The target is an AlpA family phage regulatory protein from Xanthomonadaceae.

Target sequence (residues cited without a prefix): MSSIPANNWALHSYPTDGSRTYPPDTMLRLNQVCEITGKKKSSLYKAIADGEFPEPKKIGKRAVAWSANVVFQWVAERPSAR

Starting antibody Fv (heavy chain H:, light chain L:, each numbered sequentially): VH: QVQLQESGAEVMKPGASVKISCKATGYTFTKYDMEWMKQRPGGGLEYIGEIIPSSGKTYYNEKFKGKATFTADTSSNTAYMQLSSLTSEDSAVYYCAREKDRILYWGQGTTLTVSS VL: DIELTQSPATLSVTPGDSVSLSCRASQSGDAVVHWYQQKSHEPPRLLIKYDSELQSGIPSRFSGSGSGTDFTLSINSVETEDFGMYFCGQSSDNSITFGGGTKLEIK

All structures and effects described here come from computation, and none was measured experimentally.

## Mutant 1

Four replacements are made in the starting design: H:Ser55 to Glu, L:Asp30 to Tyr, L:Asp51 to Asn and L:Asp93 to Glu. H:Ser55 has no stable target contact. L:Asp30 and L:Asp93 form salt bridges with Arg29, and L:Asp51 with Lys41. Predicted affinity decreases sharply, and no reliable binding mode emerges. Disturbing several charge pairs at once may be responsible.

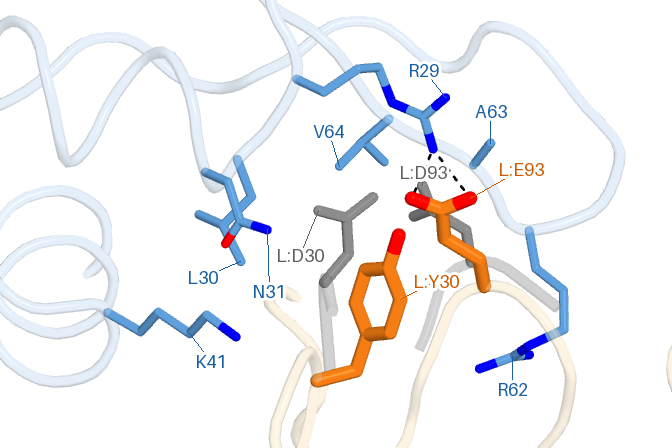
L:Asp93 to Glu and L:Asp30 to Tyr near Arg29, Leu30 and Ala63, with old side chains gray, new ones orange and target residues blue. Throughout, dashed lines are the polar contacts of just the one model drawn; a bond that most other predictions lack is treated as absent in the text.

## Mutant 2

The replacement H:Tyr59 to Glu alters a CDR-H2 residue that rests against Lys61. Predicted affinity is essentially unchanged, and the starting design remains the current lead. The glutamate keeps the contact and adds a salt bridge to Lys61, whose benefit may be offset by the cost of desolvating the charges.

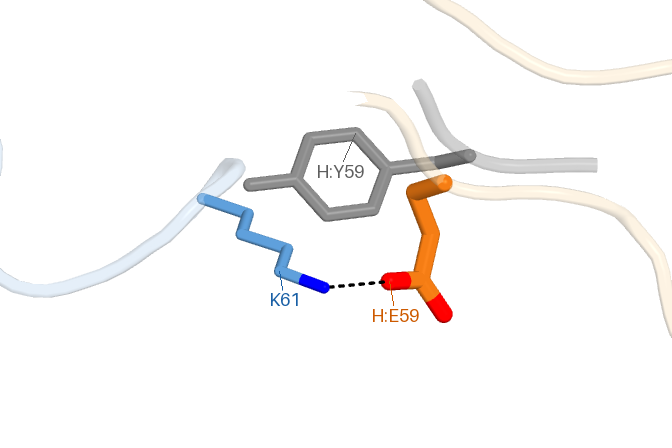
H:Tyr59 to Glu beside Lys61.

## Mutant 3

L:Tyr50 to Ile is paired with L:Asp93 to Tyr. The original tyrosine lies against Ser42 and Tyr45, while the aspartate pairs with Arg29 and touches Ala63. The combination is predicted to impair binding and is discarded. Both new residues retain those neighbours, and L:Ile50 also reaches Lys41. However, the Arg29 salt bridge disappears, as does the hydrogen bond from H:Arg102 to the Arg62 backbone, suggesting that packing does not compensate for these polar contacts.

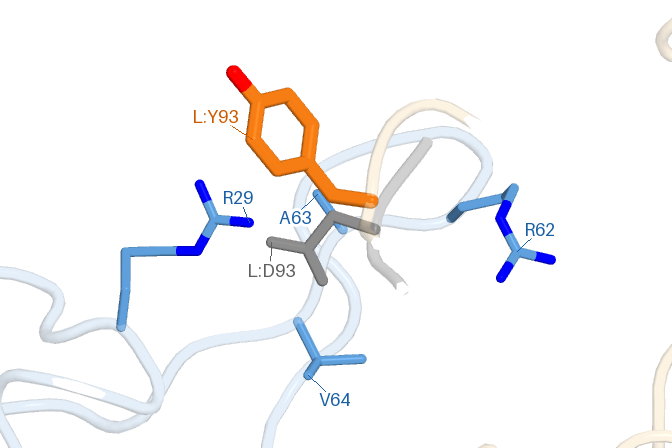
L:Asp93 to Tyr with Arg29, Arg62 and Ala63.

## Mutant 4

H:Tyr59 to Phe removes a hydroxyl near Lys61, and L:Gly29 to Leu adds a side chain where the CDR-L1 backbone hydrogen-bonds to Asn31. The modelled interface deteriorates, so neither is kept. H:Phe59 still contacts Lys61, but the backbone of L:Leu29 bonds to Lys41 instead of Asn31. Losing glycine's flexibility may reshape the loop, although this replacement is not tested alone.

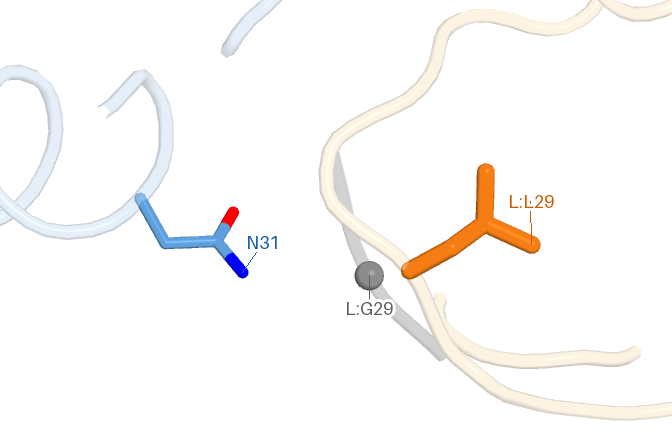
L:Gly29 to Leu near Asn31.

## Mutant 5

This mutant combines H:Arg102 to Leu, L:Ala31 to Pro, L:Val32 to Ile and L:Tyr50 to Phe. H:Arg102, L:Val32 and L:Tyr50 all contact Tyr45. The arginine also hydrogen-bonds to the Arg62 backbone, and the L:Ala31 backbone bonds to Lys41. A large decrease in predicted affinity follows, with no dependable model of the complex. Leucine cannot make the arginine's side-chain hydrogen bond and proline constrains the backbone, so either could contribute.

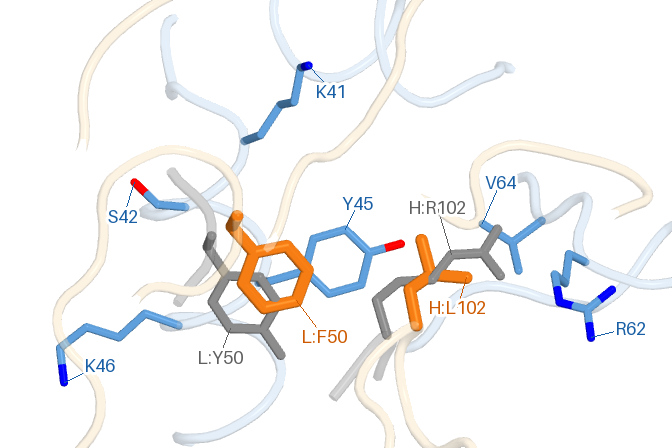
L:Tyr50 to Phe and H:Arg102 to Leu around Ser42, Tyr45 and Arg62.

## Mutant 6

The replacements are H:Asp101 to Glu, L:Gly29 to Gln, L:Tyr50 to Asn and L:Ser91 to Asp. In the same order, the original residues graze Tyr45 and Ile48, bond to Asn31 through the backbone, lie against Ser42 and Tyr45, and hydrogen-bond to Arg62. Together they are predicted to impair binding severely. The Fv cannot be placed with confidence, leaving the cause unresolved.

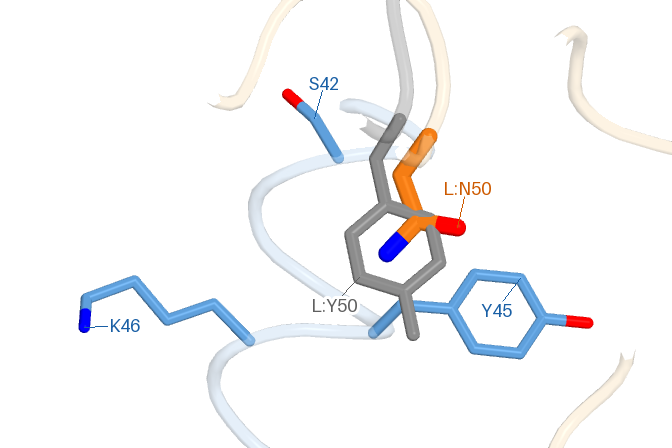
L:Tyr50 to Asn near Ser42, Tyr45 and Lys46.

## Mutant 7

Within CDR-H3, H:Glu99 to Val accompanies H:Arg102 to Gln. The glutamate forms a salt bridge with Arg62, and the arginine contacts Tyr45 and the Arg62 backbone. The modelled interface deteriorates greatly, and the current lead stands. H:Gln102 hydrogen-bonds to Tyr45, but H:Val99 hardly reaches Arg62, which also loses its bond to L:Ser91. The weakened hold on Arg62 probably outweighs new contacts between L:Asp30 and Asn31.

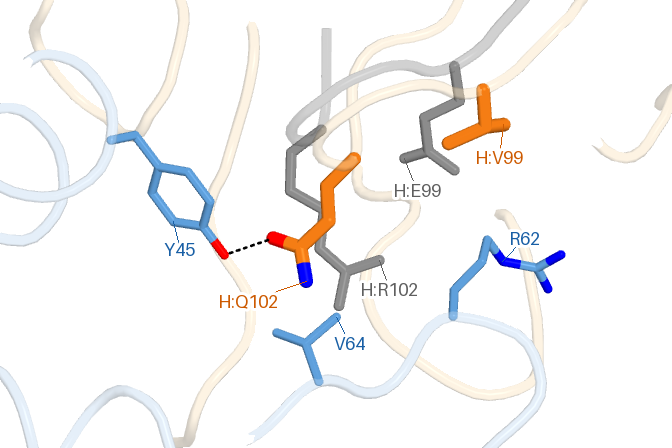
H:Arg102 to Gln and H:Glu99 to Val with Tyr45, Arg62 and Val64.

## Mutant 8

L:Glu53 to Asn and L:Asp93 to Ser neutralize two acidic residues, the first lying against Lys46 and the second contacting Arg29 and Ala63. Predicted affinity increases, and this mutant becomes the current lead. L:Asn53 stays against Lys46, while L:Ser93 keeps the Ala63 contact and exchanges the Arg29 salt bridge for a hydrogen bond. Neutral polar groups may be cheaper to bury here, but the contacts do not clearly explain the gain.

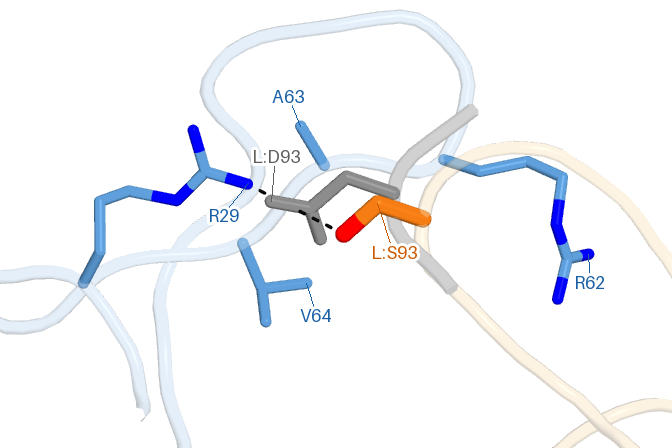
L:Asp93 to Ser with Arg29, Arg62 and Ala63.

## Mutant 9

H:Tyr59 to Asn, H:Ile103 to Leu and L:Ala31 to Phe are combined with the reversion L:Ser93 to Asp. H:Tyr59 touches Lys61, H:Ile103 has no persistent target contact, the L:Ala31 backbone bonds to Lys41, and L:Ser93 bonds to Arg29. The set is predicted to improve binding, and all four are carried forward.

L:Asp93 restores the Arg29 salt bridge, L:Phe31 preserves the backbone bond, H:Asn59 only brushes Lys61 and Arg62, and H:Leu103 still makes no lasting contact. H:Asp101 takes over from H:Arg102 against Tyr45, L:Asp30 gains a bond to the Asn31 backbone, and L:Tyr50 loses Ser42 and Lys46. A slightly different seating of the loops may underlie the gain, which cannot be assigned to one replacement.

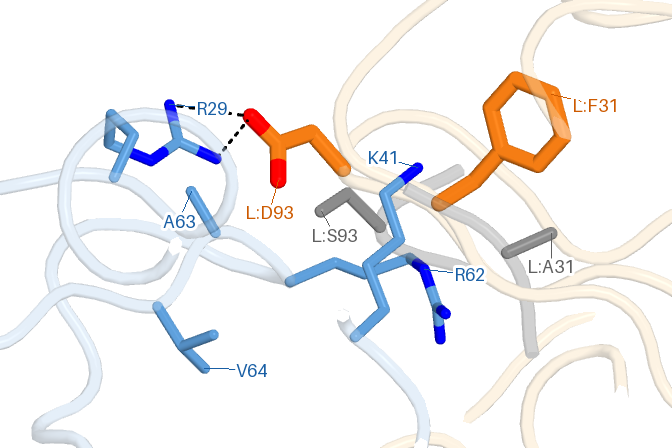
L:Ser93 to Asp and L:Ala31 to Phe near Arg29, Lys41 and Ala63.

## Mutant 10

H:Glu35 to Gln changes a CDR-H1 residue that forms a salt bridge with Arg62. The modelled interface is about as good as before, and the replacement is not adopted. The glutamine makes only marginal contact with Arg62, while Lys41 gains a salt bridge to L:Asp51 and loses a bond to the L:Gly29 backbone. H:Glu50 and H:Glu99 may supply enough negative charge for Arg62.

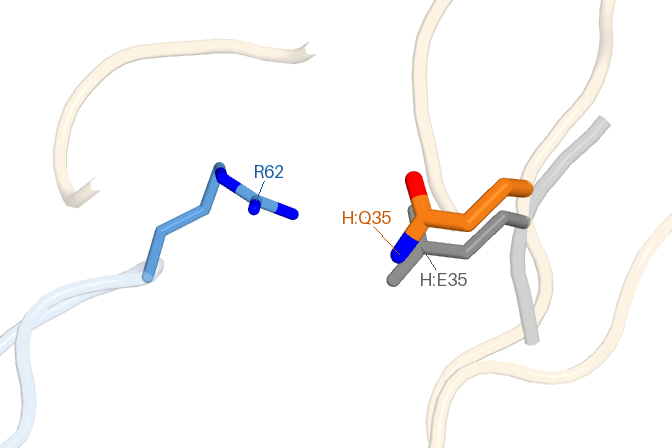
H:Glu35 to Gln beside Arg62.

## Mutant 11

L:Asp30 to Asn is tested alone. In the current lead, the aspartate lies against Leu30 and Asn31 and hydrogen-bonds to the Asn31 backbone and side chain, but no longer pairs with Arg29. An increase in predicted affinity makes this mutant the current lead. Asparagine reproduces the same contacts, so the benefit plausibly comes from keeping the hydrogen bonds without burying an unpaired charge.

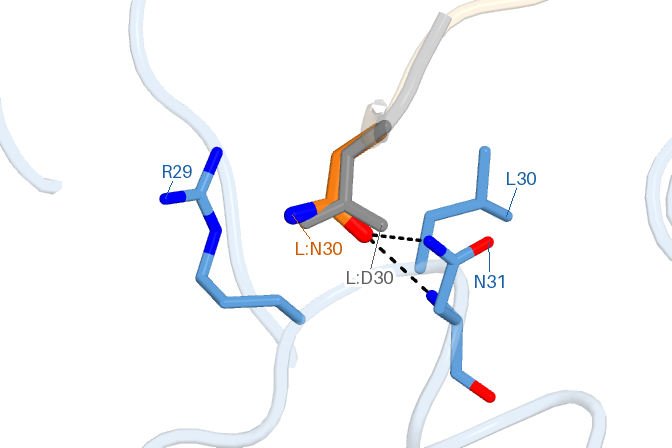
L:Asp30 to Asn with Arg29, Leu30 and Asn31.

## Mutant 12

H:Glu99 to Gln, L:Asn53 to Tyr, L:Ser92 to Glu and L:Asp93 to Tyr are introduced together. H:Glu99 and the L:Ser92 backbone engage Arg62, L:Asn53 now bonds to the Ser42 backbone, and L:Asp93 pairs with Arg29. Predicted affinity decreases steeply, and the set is rejected. L:Tyr53 spreads over Ser42, Ser43 and Lys46, but H:Gln99 offers Arg62 only a hydrogen bond, and L:Glu92 and L:Tyr93 scarcely reach the target. Weaker engagement of both arginines is the likely cause.

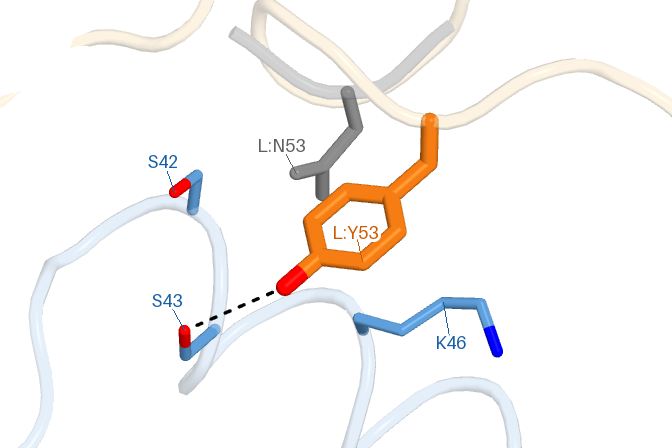
L:Asn53 to Tyr with Ser42, Ser43 and Lys46.

## Mutant 13

H:Asp101 to Asn modifies a residue that rests on Tyr45, close to the similarly charged Glu55. No appreciable effect on binding is predicted, so the current lead is retained. Asparagine keeps the Tyr45 contact and hydrogen-bonds to Glu55, suggesting that the original repulsion costs little.

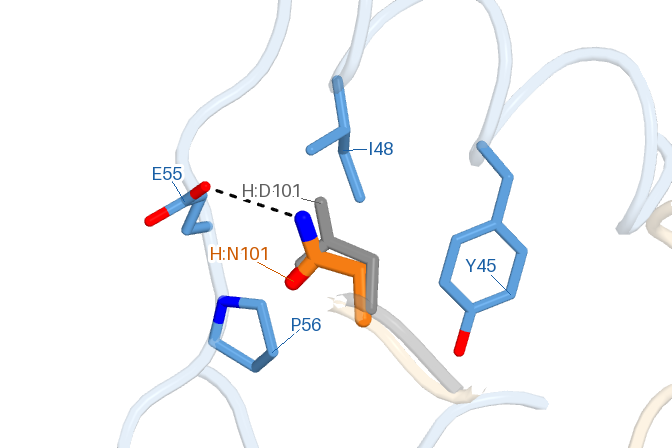
H:Asp101 to Asn near Tyr45, Ile48 and Glu55.

## Mutant 14

H:Glu50 to Leu is joined by L:Tyr50 to Asp. The glutamate lies along Arg62 and forms a salt bridge with it, while the tyrosine contacts Tyr45. This pair is predicted to impair binding substantially and is dropped. H:Leu50 contacts Lys61 instead, and the salt bridge between H:Asp33 and Lys58 is lost. L:Asp50 still touches Tyr45 but offers no aromatic surface. Both replacements may contribute, and a new bond from H:Tyr47 to Arg62 does not compensate.

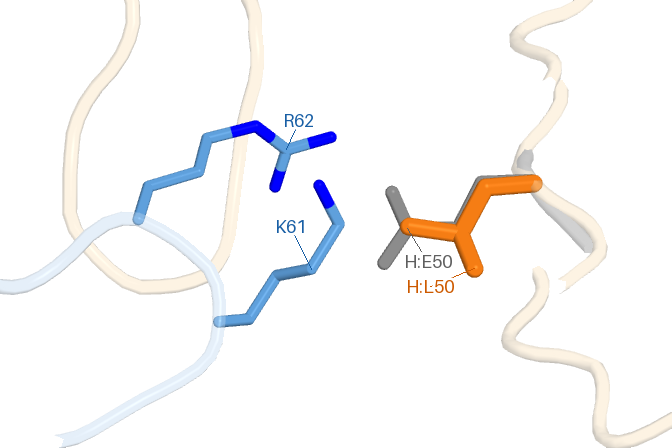
H:Glu50 to Leu near Lys61 and Arg62, with the previous binder superimposed on the new pose.

## Mutant 15

Here the replacements are H:Asp101 to Ser, L:Gly29 to Lys, L:Asp51 to His and L:Ile96 to Thr. H:Asp101 contacts Tyr45, the L:Gly29 backbone bonds to Asn31 and Lys41, L:Asp51 skims Lys41, and L:Ile96 lies against Arg62. The modelled interface deteriorates markedly, leaving the current lead in place. L:His51 meets Ser42 and L:Thr96 bonds to Arg62, but H:Ser101 and L:Lys29 make only glancing contacts, and H:Glu99 loses its salt bridge. Added positive charge near Lys41 and disruption around Arg62 are plausible causes.

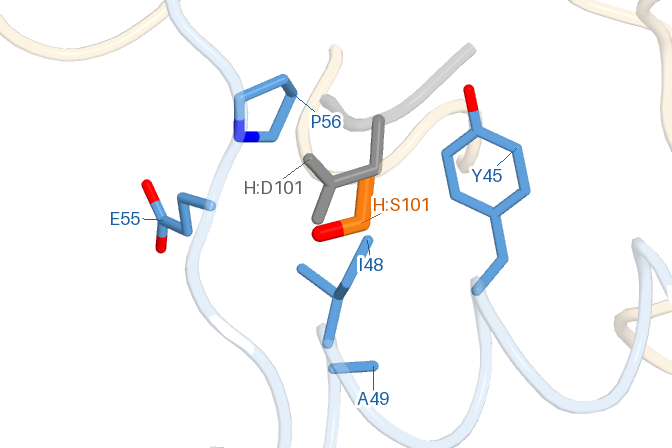
H:Asp101 to Ser near Tyr45, Ile48 and Ala49.

## Mutant 16

This mutant carries H:Asn59 to Tyr, H:Arg102 to Ile, L:Phe31 to Ile and L:Ser91 to Met. H:Asn59 touches Lys61, the L:Phe31 backbone bonds to Lys41, and H:Arg102 and L:Ser91 hydrogen-bond to Arg62. Predicted affinity decreases greatly, and none is retained. Positions H:59 and L:31 keep their contacts, but H:Ile102 disengages, L:Met91 merely rests against Arg62, and the Lys58 salt bridge is lost. Despite its proximity to target arginines, H:Arg102 may be valuable for its hydrogen bond to the Arg62 backbone.

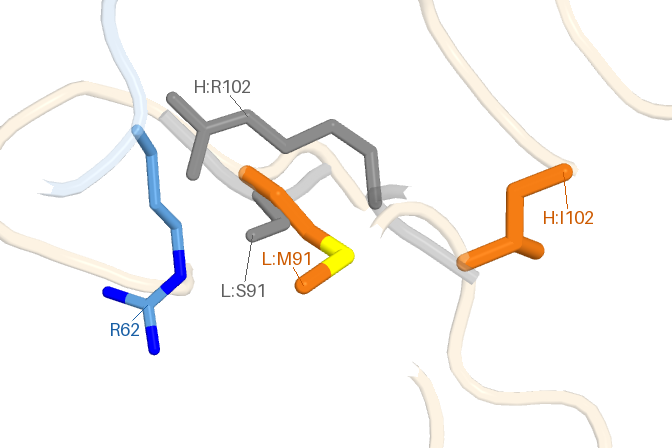
H:Arg102 to Ile and L:Ser91 to Met around Arg62, with the previous binder superimposed on the new pose.

## Mutant 17

H:Asp33 to Trp, H:Ile52 to Val, L:Tyr50 to Leu and L:Asn53 to Ser are combined. H:Asp33 pairs with Lys58, H:Ile52 grazes Lys58 and Lys61, L:Tyr50 contacts Tyr45, and L:Asn53 bonds to the Ser42 backbone. The result is a large decrease in predicted affinity, and the mutant is set aside. H:Trp33 lies against Lys61 and Arg62, and L:Leu50 against Ser42 and Tyr45, while H:Val52 and L:Ser53 make little or no contact. The new packing probably cannot replace the lost salt bridge and hydrogen bond.

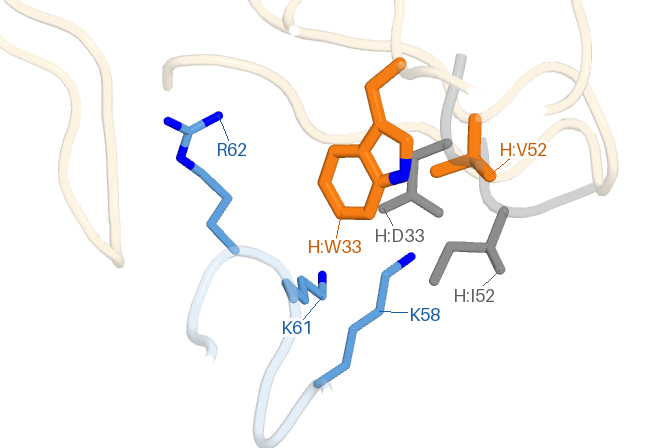
H:Asp33 to Trp and H:Ile52 to Val with Lys58, Lys61 and Arg62.

## Final design and interface preferences

Mutant 11 is the best design overall: VH: QVQLQESGAEVMKPGASVKISCKATGYTFTKYDMEWMKQRPGGGLEYIGEIIPSSGKTNYNEKFKGKATFTADTSSNTAYMQLSSLTSEDSAVYYCAREKDRLLYWGQGTTLTVSS VL: DIELTQSPATLSVTPGDSVSLSCRASQSGNFVVHWYQQKSHEPPRLLIKYDSNLQSGIPSRFSGSGSGTDFTLSINSVETEDFGMYFCGQSSDNSITFGGGTKLEIK

It differs from the start by H:Tyr59 to Asn, H:Ile103 to Leu, L:Asp30 to Asn, L:Ala31 to Phe and L:Glu53 to Asn. Its interface is confidently modelled, and its predicted affinity is much higher.

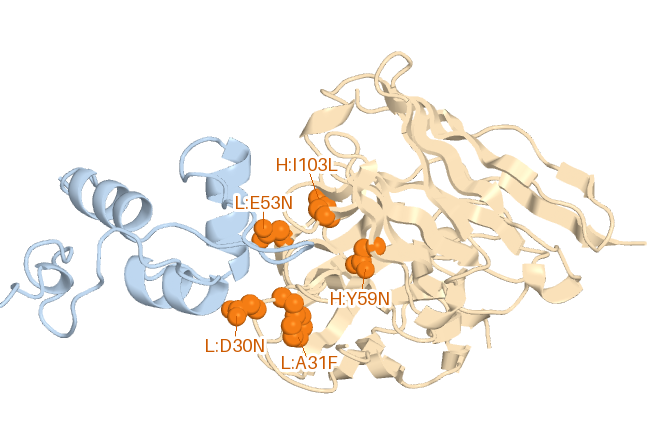
The final complex, with the target pale blue, the binder pale orange and side chains that differ from the start shown as orange spheres.

The predictions favor a polar, acidic pocket for Arg62, with carboxylates at H:50 and H:99, hydrogen bonds from L:Ser91, H:Arg102 and the L:Ser92 backbone, and nonpolar support from L:Ile96. The charge at H:35 appears dispensable. They also favor aspartate at H:33 for Lys58, aspartate or serine at L:93 for Arg29, and L:Tyr50 and L:Val32 against Tyr45. Along the target's helices, neutral asparagines suit L:30 and L:53, bonding to Asn31 and Ser42, while L:Gly29 contributes through its backbone. H:59 tolerates varied side chains, and H:101 accepts aspartate or asparagine.

The predictions disfavor hydrophobic or bulky replacements of the polar partners of Arg62, Lys58 and Arg29, as well as loss of L:Tyr50, L:Gly29 or H:Arg102. These cautions rest on combined replacements, so the individual costs remain uncertain.